Side-chain replacements in a nanobody against Cse60

The starting design is a 125-residue nanobody (VHH) set against a helix and the neighbouring strands of the sporulation protein Cse60 from Enterococcaceae, possibly just one domain of it. All structures and binding outcomes here are computed predictions, not measurements.

Target sequence: MKVKMIEGTNSLDTFQLQRGVRRLDTRVNEFLENNPDIEIVTIKQSSASSGDKDDLGSITTVSIFYNEKRASNDNSMV

Starting binder: QVQLVESGGGVVQPGRSLRLSCAASGSISNFLNIGWYRQAPGKQRELVASITVSTDKTNYADSVKGRFTISRDNSKNTMYLQMNSLKPEDTAVYYCYARPRVVNLGGEIIINDYWGQGTQVTVSS

Computed backbone of the complex, before any changes:
């Protein structure tokens, strides 16, 4: 079992959009779409405030727990 | 909530063909990936074939390349698996699956793939 961690927010302001920051769900969906052969075990998320005074959104970490769909010979990547 | 219903399984002799169908209760064009898994007795479930919906790119397990073809019909919300040149090692329960697009991250949402109930395919002499 492996984990992919992606951190971001969907609450982007104009300056973030102009700098090319992408939404968290876009980045998560890209990972999932590009890995059709993984079996998703669970997706967990946790959020924390940034501490900024006018922050409308939280910073969220998404942890995608998954299994690769290889036969049991698992030494292919080390 | 989307429901997936498989059909077309059965018992066939080696070298014959079967076509599996998977009907979805909603639009299949809204998913990230759609496809087929299988599980033989005593083995881990494995990906057989998938379509990346946004690009229409297909992916196949090495054991089925050249023999199986995945396709879809968006107007019928149905995906298909054409299985040619069947071998005894293709004997398994076949499941269709659909991977939803994740939305509203940062809220109270849990995202899991949708799975059908499975259809038995048996290839025996």
């Amino acid at each position: 079992m492996k984990v992919k961690m992606i951190e971001g927010t969907n609450s982007l302001d104009t300056f973030q959009l102009q700098r090319g920051v992408r939404r968290l769900d876009t980045r998560v969906n890209e990972f999932l779409e590009n890995n059709p052969d993984i079996e998703i075990v669970t997706i967990k998320q946790s959020s924390a405030s940034s501490g900024d005074k006018d922050d409308l959104g939280s910073i969220t970490t998404v942890s995608i727990f998954y299994n690769e769909k290889r036969a049991s010979n698992d030494n292919s990547m080390v | 909530q989307v429901q997936l219903v498989e059909s077309g399984g059965g018992v066939v002799q080696p070298g014959r063909s079967l076509r599996l169908s998977c009907a979805a209760s909603g639009s299949i064009s809204n998913f990230l990936n759609i496809g087929w898994y299988r599980q033989a007795p005593g083995k881990q479930r494995e990906l057989v074939a998938s379509i990346t919906v946004s690009t229409d790119k297909t992916n196949y397990a090495d054991s089925v390349k050249g023999r199986f073809t995945i396709s879809r019909d968006n107007s019928k919300n149905t995906m298909y698996l054409q299985m040619n040149s069947l071998k005894p090692e293709d004997t398994a329960v076949y499941y269709c699956y659909a991977r939803p697009r994740v939305v509203n991250l940062g809220g109270e949402i849990i995202i899991n793939d949708y799975w059908g109930q499975g259809t038995q395919v048996t290839v025996s002499s």

Numbering is sequential along each chain, not an antibody scheme. The binder's CDR1 and CDR2 sit around target Glu33 on the helix, while framework Arg45 forms a salt bridge with target Glu39. CDR3 reaches from the end of that helix to target Gln45 on a strand. Each candidate carries one or more replacements in the binder and is compared with the baseline, the best design so far.

The first candidate is Arg99Tyr/Glu108Gln. In CDR3, Arg99 hydrogen bonds to the backbone of target Leu32, Asn35 and Ile38 and packs against Leu32 and Ile40, while Glu108 only grazes target Gln45. Predicted binding drops, and the model cannot place the binder reliably. Tyrosine probably cannot match arginine's ability to feed several backbone carbonyls at once, though the two replacements are not separated.

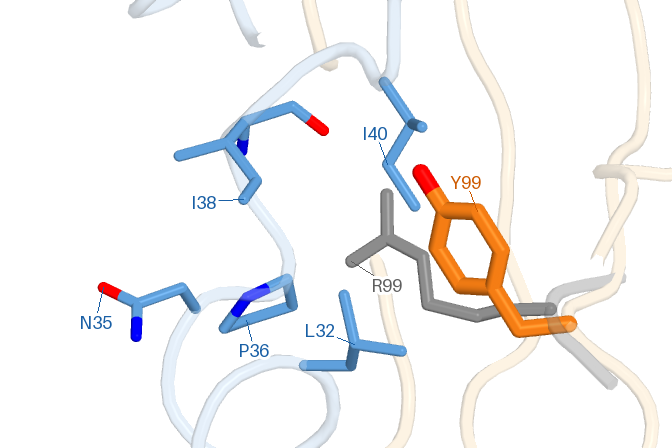
Arg99Tyr, laid onto the earlier pose near target Leu32, Asn35 and Ile38, with the old side chain gray, the new one orange and target residues blue. In every panel, a dashed line is a polar contact in that particular model; a bond that most other predictions lack is treated as absent in the text.

Next is Val102Ala/Asp113Glu. Val102 makes a backbone hydrogen bond to target Asn29, and Asp113 brushes target Ile40. The pair seems not to matter for predicted binding. Ala102 keeps the bond, which needs no particular side chain, and Glu113 stays peripheral. The pose shifts, with binder Leu105 losing some contacts and Asn104 and Ile109 gaining others, perhaps an even trade. The baseline stays.

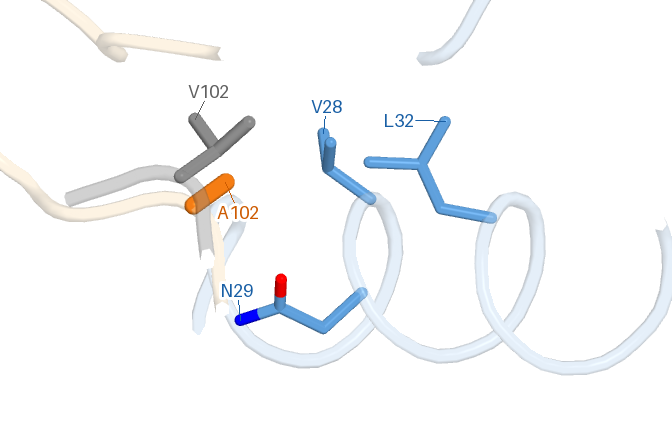
Val102Ala beside target Val28, Asn29 and Leu32.

Asn33Tyr/Glu108Asn alters Glu108 again, along with CDR1's Asn33, which hydrogen bonds to the backbone of target Glu33 and rests on Pro36. The computed call is worse, with no dependable pose. An aromatic ring may be too large where a short amide meets the target backbone, but Glu108Asn could share the blame.

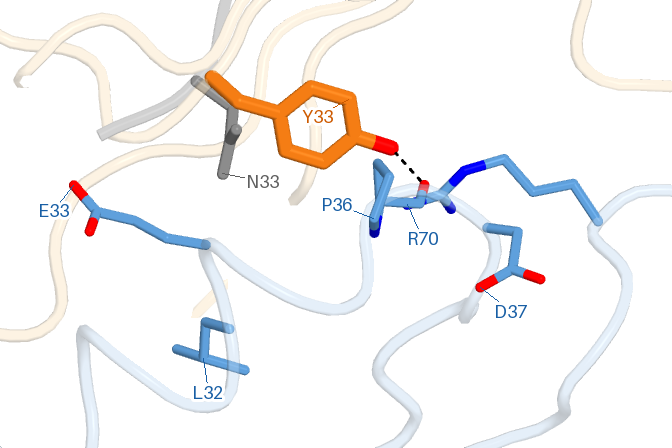
Asn33Tyr with target Leu32, Glu33, Pro36 and Asp37.

Ile111Leu changes a CDR3 residue that only skims target Ile43. In the model, this variant looks like neither a better nor a worse binder than the baseline, and it is not kept. Leu111 lightly touches target Ile40 and Ile43, while binder Asn33 and Leu105 give up some contacts. So marginal a position apparently accepts either isomer.

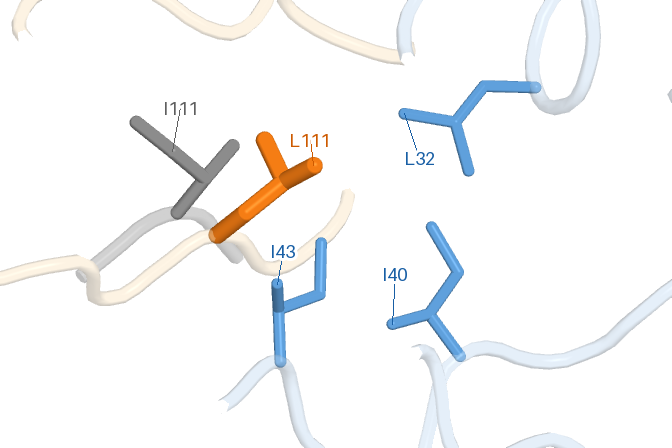
Ile111Leu near target Leu32, Ile40 and Ile43.

Gly106Asn adds a side chain to a residue whose backbone hydrogen bonds to target Gln45. The variant is predicted to be as good a binder as the baseline, which stays. Asn106 loses the bond, but binder Leu105 picks one up to Gln45 while letting go of target Asn10, Val28 and Val62. The loop seems able to compensate, helped perhaps by extra packing from binder Arg99 and Val102.

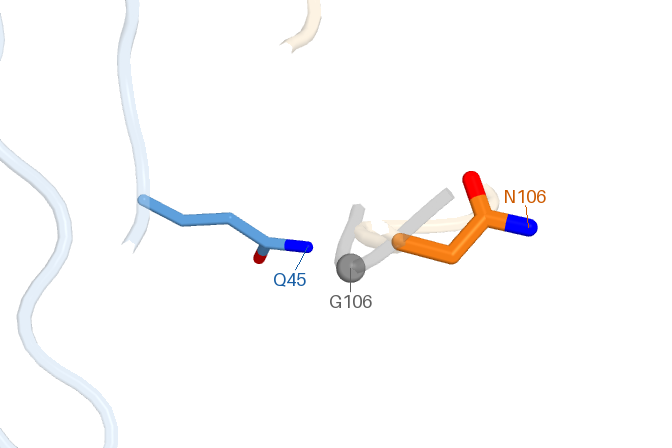
Gly106Asn beside target Gln45, with the old binder laid onto the new pose.

Thr52Gln lengthens a CDR2 residue that packs against target Glu33. The modelled variant is likely to bind about as well as the baseline and is not carried forward. Gln52 lies against the same glutamate, with small gains and losses elsewhere, so there seems to be room for a longer neutral side chain but no reward for it.

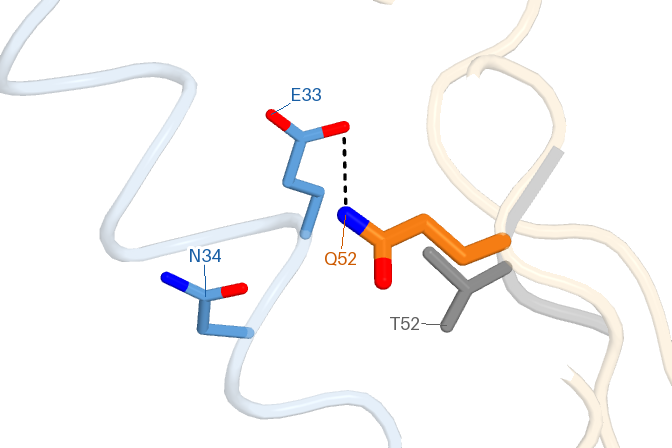
Thr52Gln next to target Glu33 and Asn34.

Val102Ile/Leu105Ile pairs the residue bonded to target Asn29 with Leu105, which packs against target Leu24, Asp25, Val28 and Val62 and makes a backbone hydrogen bond to Asn10. Predicted binding rises, and this becomes the baseline. Ile105 retains all of leucine's partners, and Ile102 keeps its bond while adding packing on target Leu32. That extra hydrophobic contact is a plausible cause, although neither replacement is tested alone.

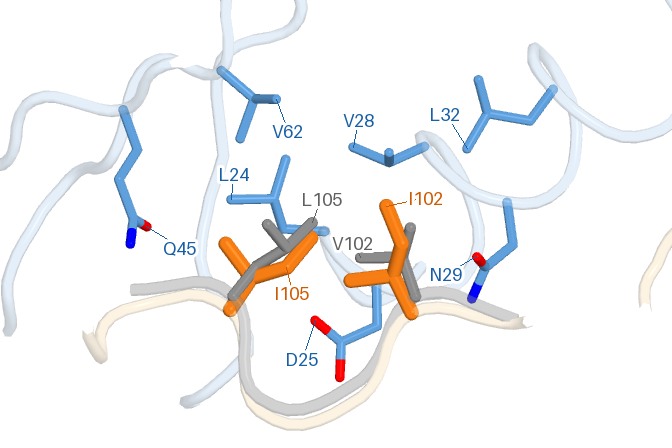
Val102Ile and Leu105Ile among target Leu24, Asp25, Val28, Asn29, Leu32 and Val62.

Leu32Ile changes the binder's own Leu32, in CDR1, which lies against target Asn29, Leu32 and Glu33. It seems to hurt predicted binding. Ile32 no longer reaches target Asn29, and binder Arg99 loses its packing on target Leu32. Branching closer to the backbone probably fits this stretch of helix less well.

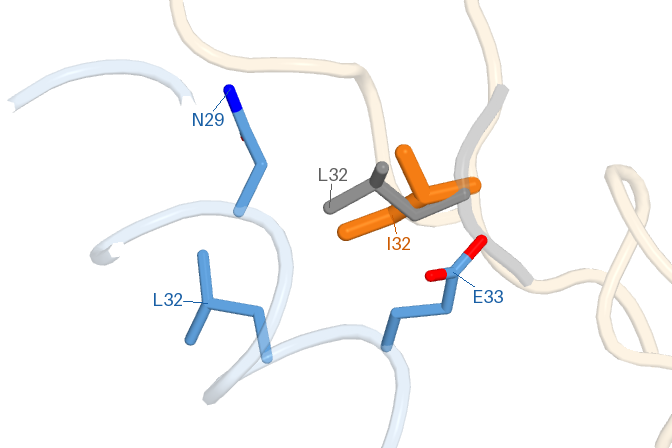
Binder Leu32Ile against target Asn29, Leu32 and Glu33.

Thr52Lys puts a positive charge where threonine packs on target Glu33. The computed call is worse. Lys52 still packs there and hydrogen bonds to target Asn34, but forms no salt bridge, and binder Tyr97 loses its bond to the backbone of target Pro36. Since glutamine is tolerated, length alone is an unlikely explanation, and a poorly compensated charge may be the cost.

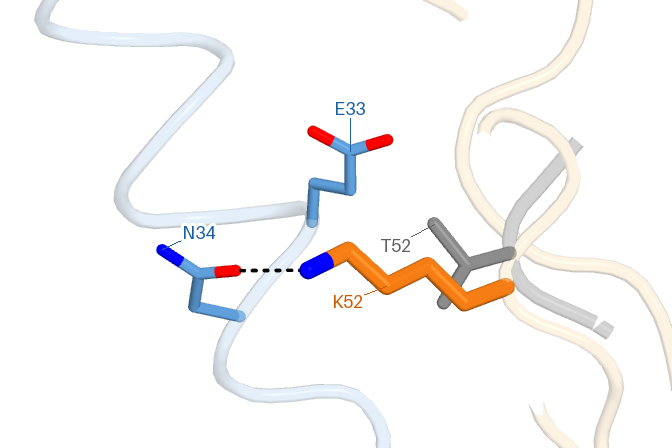
Thr52Lys with target Glu33 and Asn34.

Asn33Lys replaces, on its own, the amide that bonds to the backbone of target Glu33 and packs against Glu33 and Pro36. It looks like a much worse binder than the baseline in the prediction, which finds no trustworthy pose. Taken with the tyrosine candidate, this suggests that the site has little room for larger side chains.

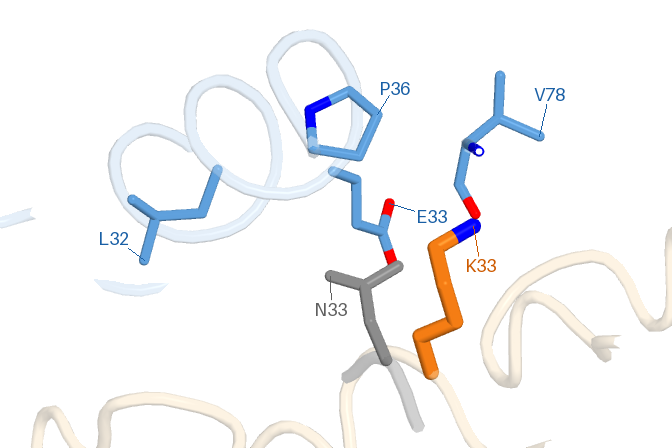
Asn33Lys near target Leu32, Glu33 and Pro36.

Asn112Tyr enlarges a CDR3 residue that makes only glancing contact with target Val41. The variant is predicted to be a better binder and becomes the baseline. Tyr112 packs across target Ile40, Thr42 and Ile43 and hydrogen bonds to Thr42 and the Val41 backbone. Binder Ile110 and Tyr37 also gain packing, while Asn33 and Tyr97 lose hydrogen bonds. The ring probably covers strand surface that asparagine left bare, with its hydroxyl well suited to the polar groups there.

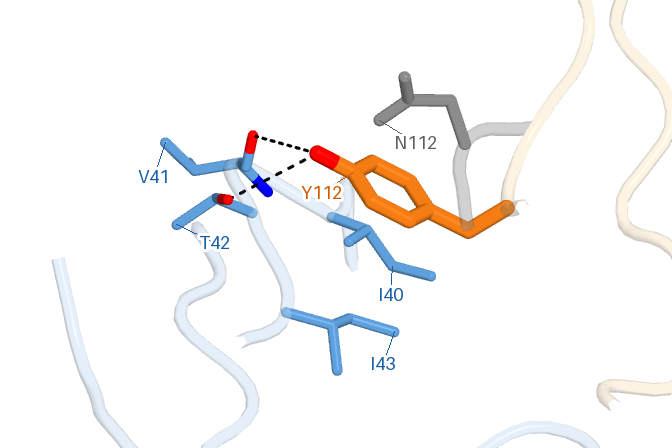
Asn112Tyr over target Ile40, Val41, Thr42 and Ile43.

Gly107Arg replaces a glycine whose backbone hydrogen bonds to target Gln45. By prediction, it is likely to bind more avidly than the baseline, and it is carried forward. Arg107 itself only brushes target Asp55. However, binder Glu108 takes over the backbone bond to Gln45, and Asn104 and Ile105 gain backbone bonds to target Asp25. The benefit may come from reshaping the loop, possibly aided by a weak charge attraction.

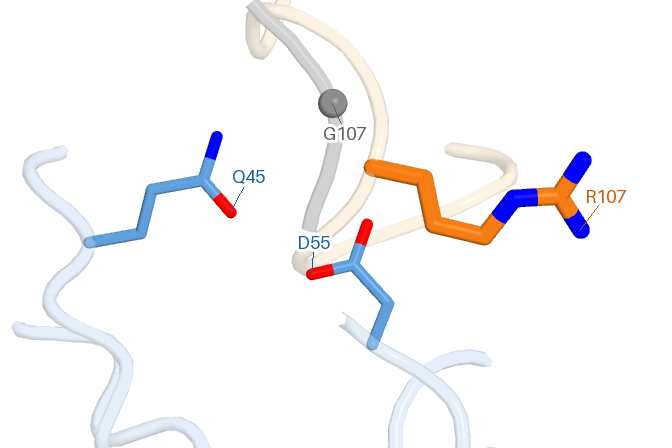
Gly107Arg with target Gln45 and Asp55.

Ile105Asn puts a polar group in place of the residue that packs on target Leu24, Asp25, Val28 and Val62 and bonds through its backbone to Asn10 and Asp25. Predicted binding drops sharply. Asn105 finds no lasting contact, the pose moves, and binder Glu108 and Ile110 come away from the target strand despite some new contacts elsewhere. Leucine and isoleucine both fit here, so the loop probably depends on a hydrophobic anchor.

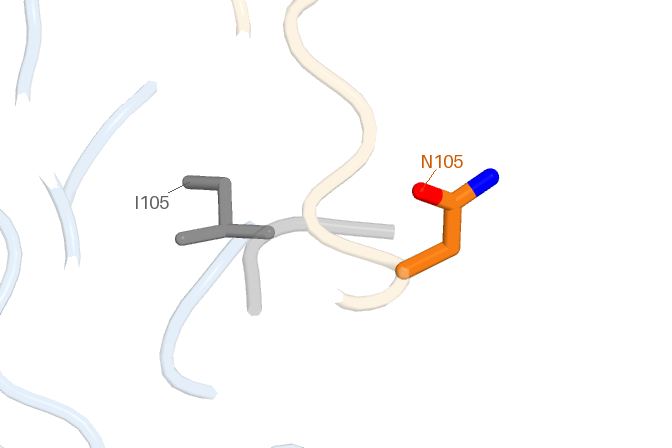
Ile105Asn, with the old binder laid onto the new pose and no target residue near enough to draw.

Ser50Met/Tyr112Thr changes a CDR2 serine that grazes target Pro36 and the tyrosine lying across target Ile40, Thr42 and Ile43. The pair seems to hurt modelled binding. Met50 packs on the proline, but Thr112 keeps only the isoleucines and loses Thr42, and framework Tyr37 and Leu47 lose contacts too. Removing the ring is the likelier cause, given what it brought, though methionine's part is not isolated.

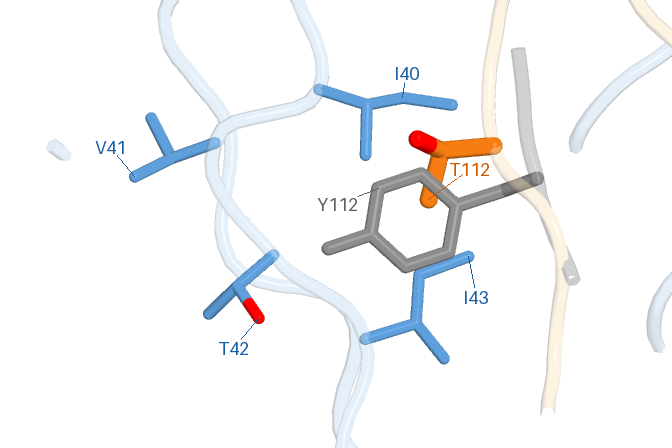
Tyr112Thr beside target Ile40, Val41, Thr42 and Ile43.

Val103Pro alters a CDR3 residue that scarcely meets target Asp25. The computed call is far worse. Pro103 is just as peripheral, yet binder Asn104 and Ile105 lose their backbone bonds to target Asp25, and Glu108 loses its bond to target Gln45. Proline restricts the backbone and lacks an amide hydrogen, so it probably distorts the loop that presents those neighbours.

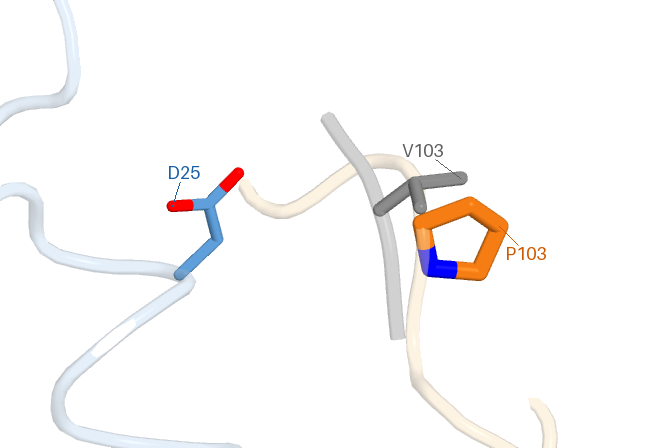
Val103Pro near target Asp25.

Asn104Gly/Arg107Asp changes the residue with a backbone bond to target Asp25 and the arginine close to target Asp55. It looks like a worse binder than the baseline in the model. Gly104 keeps its bond, but binder Ile105 loses its own to Asp25, and Asp107 only grazes target Gln45. Extra flexibility or a negative charge near acidic target residues could be responsible, and this candidate cannot distinguish them.

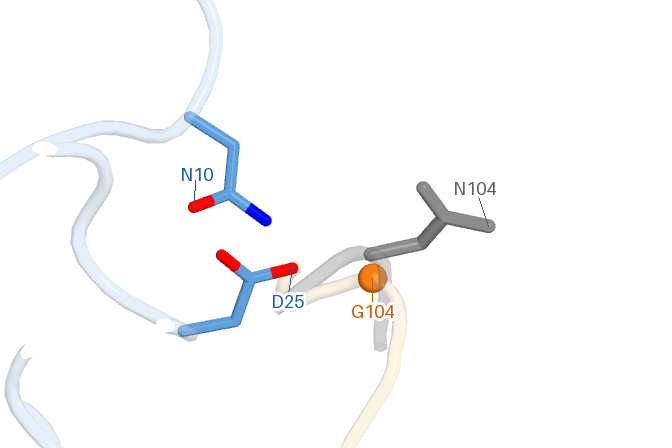
Asn104Gly with target Asn10 and Asp25.

The best design overall carries Val102Ile/Leu105Ile/Gly107Arg/Asn112Tyr, all in CDR3. It is predicted to bind far better than the start, with moderate confidence in the modelled interface.

Final binder: QVQLVESGGGVVQPGRSLRLSCAASGSISNFLNIGWYRQAPGKQRELVASITVSTDKTNYADSVKGRFTISRDNSKNTMYLQMNSLKPEDTAVYYCYARPRIVNIGREIIIYDYWGQGTQVTVSS

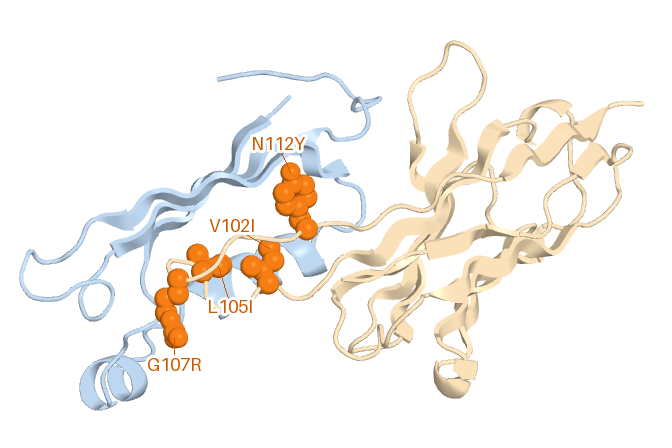
The whole final complex, with the target pale blue, the binder pale orange and the side chains that differ from the start as orange spheres.

For this target, the predictions favor a CDR3 with an aliphatic anchor at 105 against target Leu24, Val28 and Val62, accompanied by isoleucine at 102 on target Leu32. They favor tyrosine at 112, covering target Ile40, Thr42 and Ile43, and arginine at 107, in a loop whose backbone bonds to target Asp25 and Gln45. Around the end of the target helix, they favor keeping binder Leu32, the compact amide of Asn33, a neutral residue at 52, and Arg99 with its bonds to the target backbone. The framework salt bridge from Arg45 to target Glu39 persists but is never tested.

The predictions argue most strongly against asparagine at binder position 105, proline at 103 and lysine at 33. Isoleucine at 32 and lysine at 52 are also disfavored. Tyrosine at 33 or 99, threonine at 112 and aspartate at 107 deserve caution, though each fares poorly only in combination with another replacement.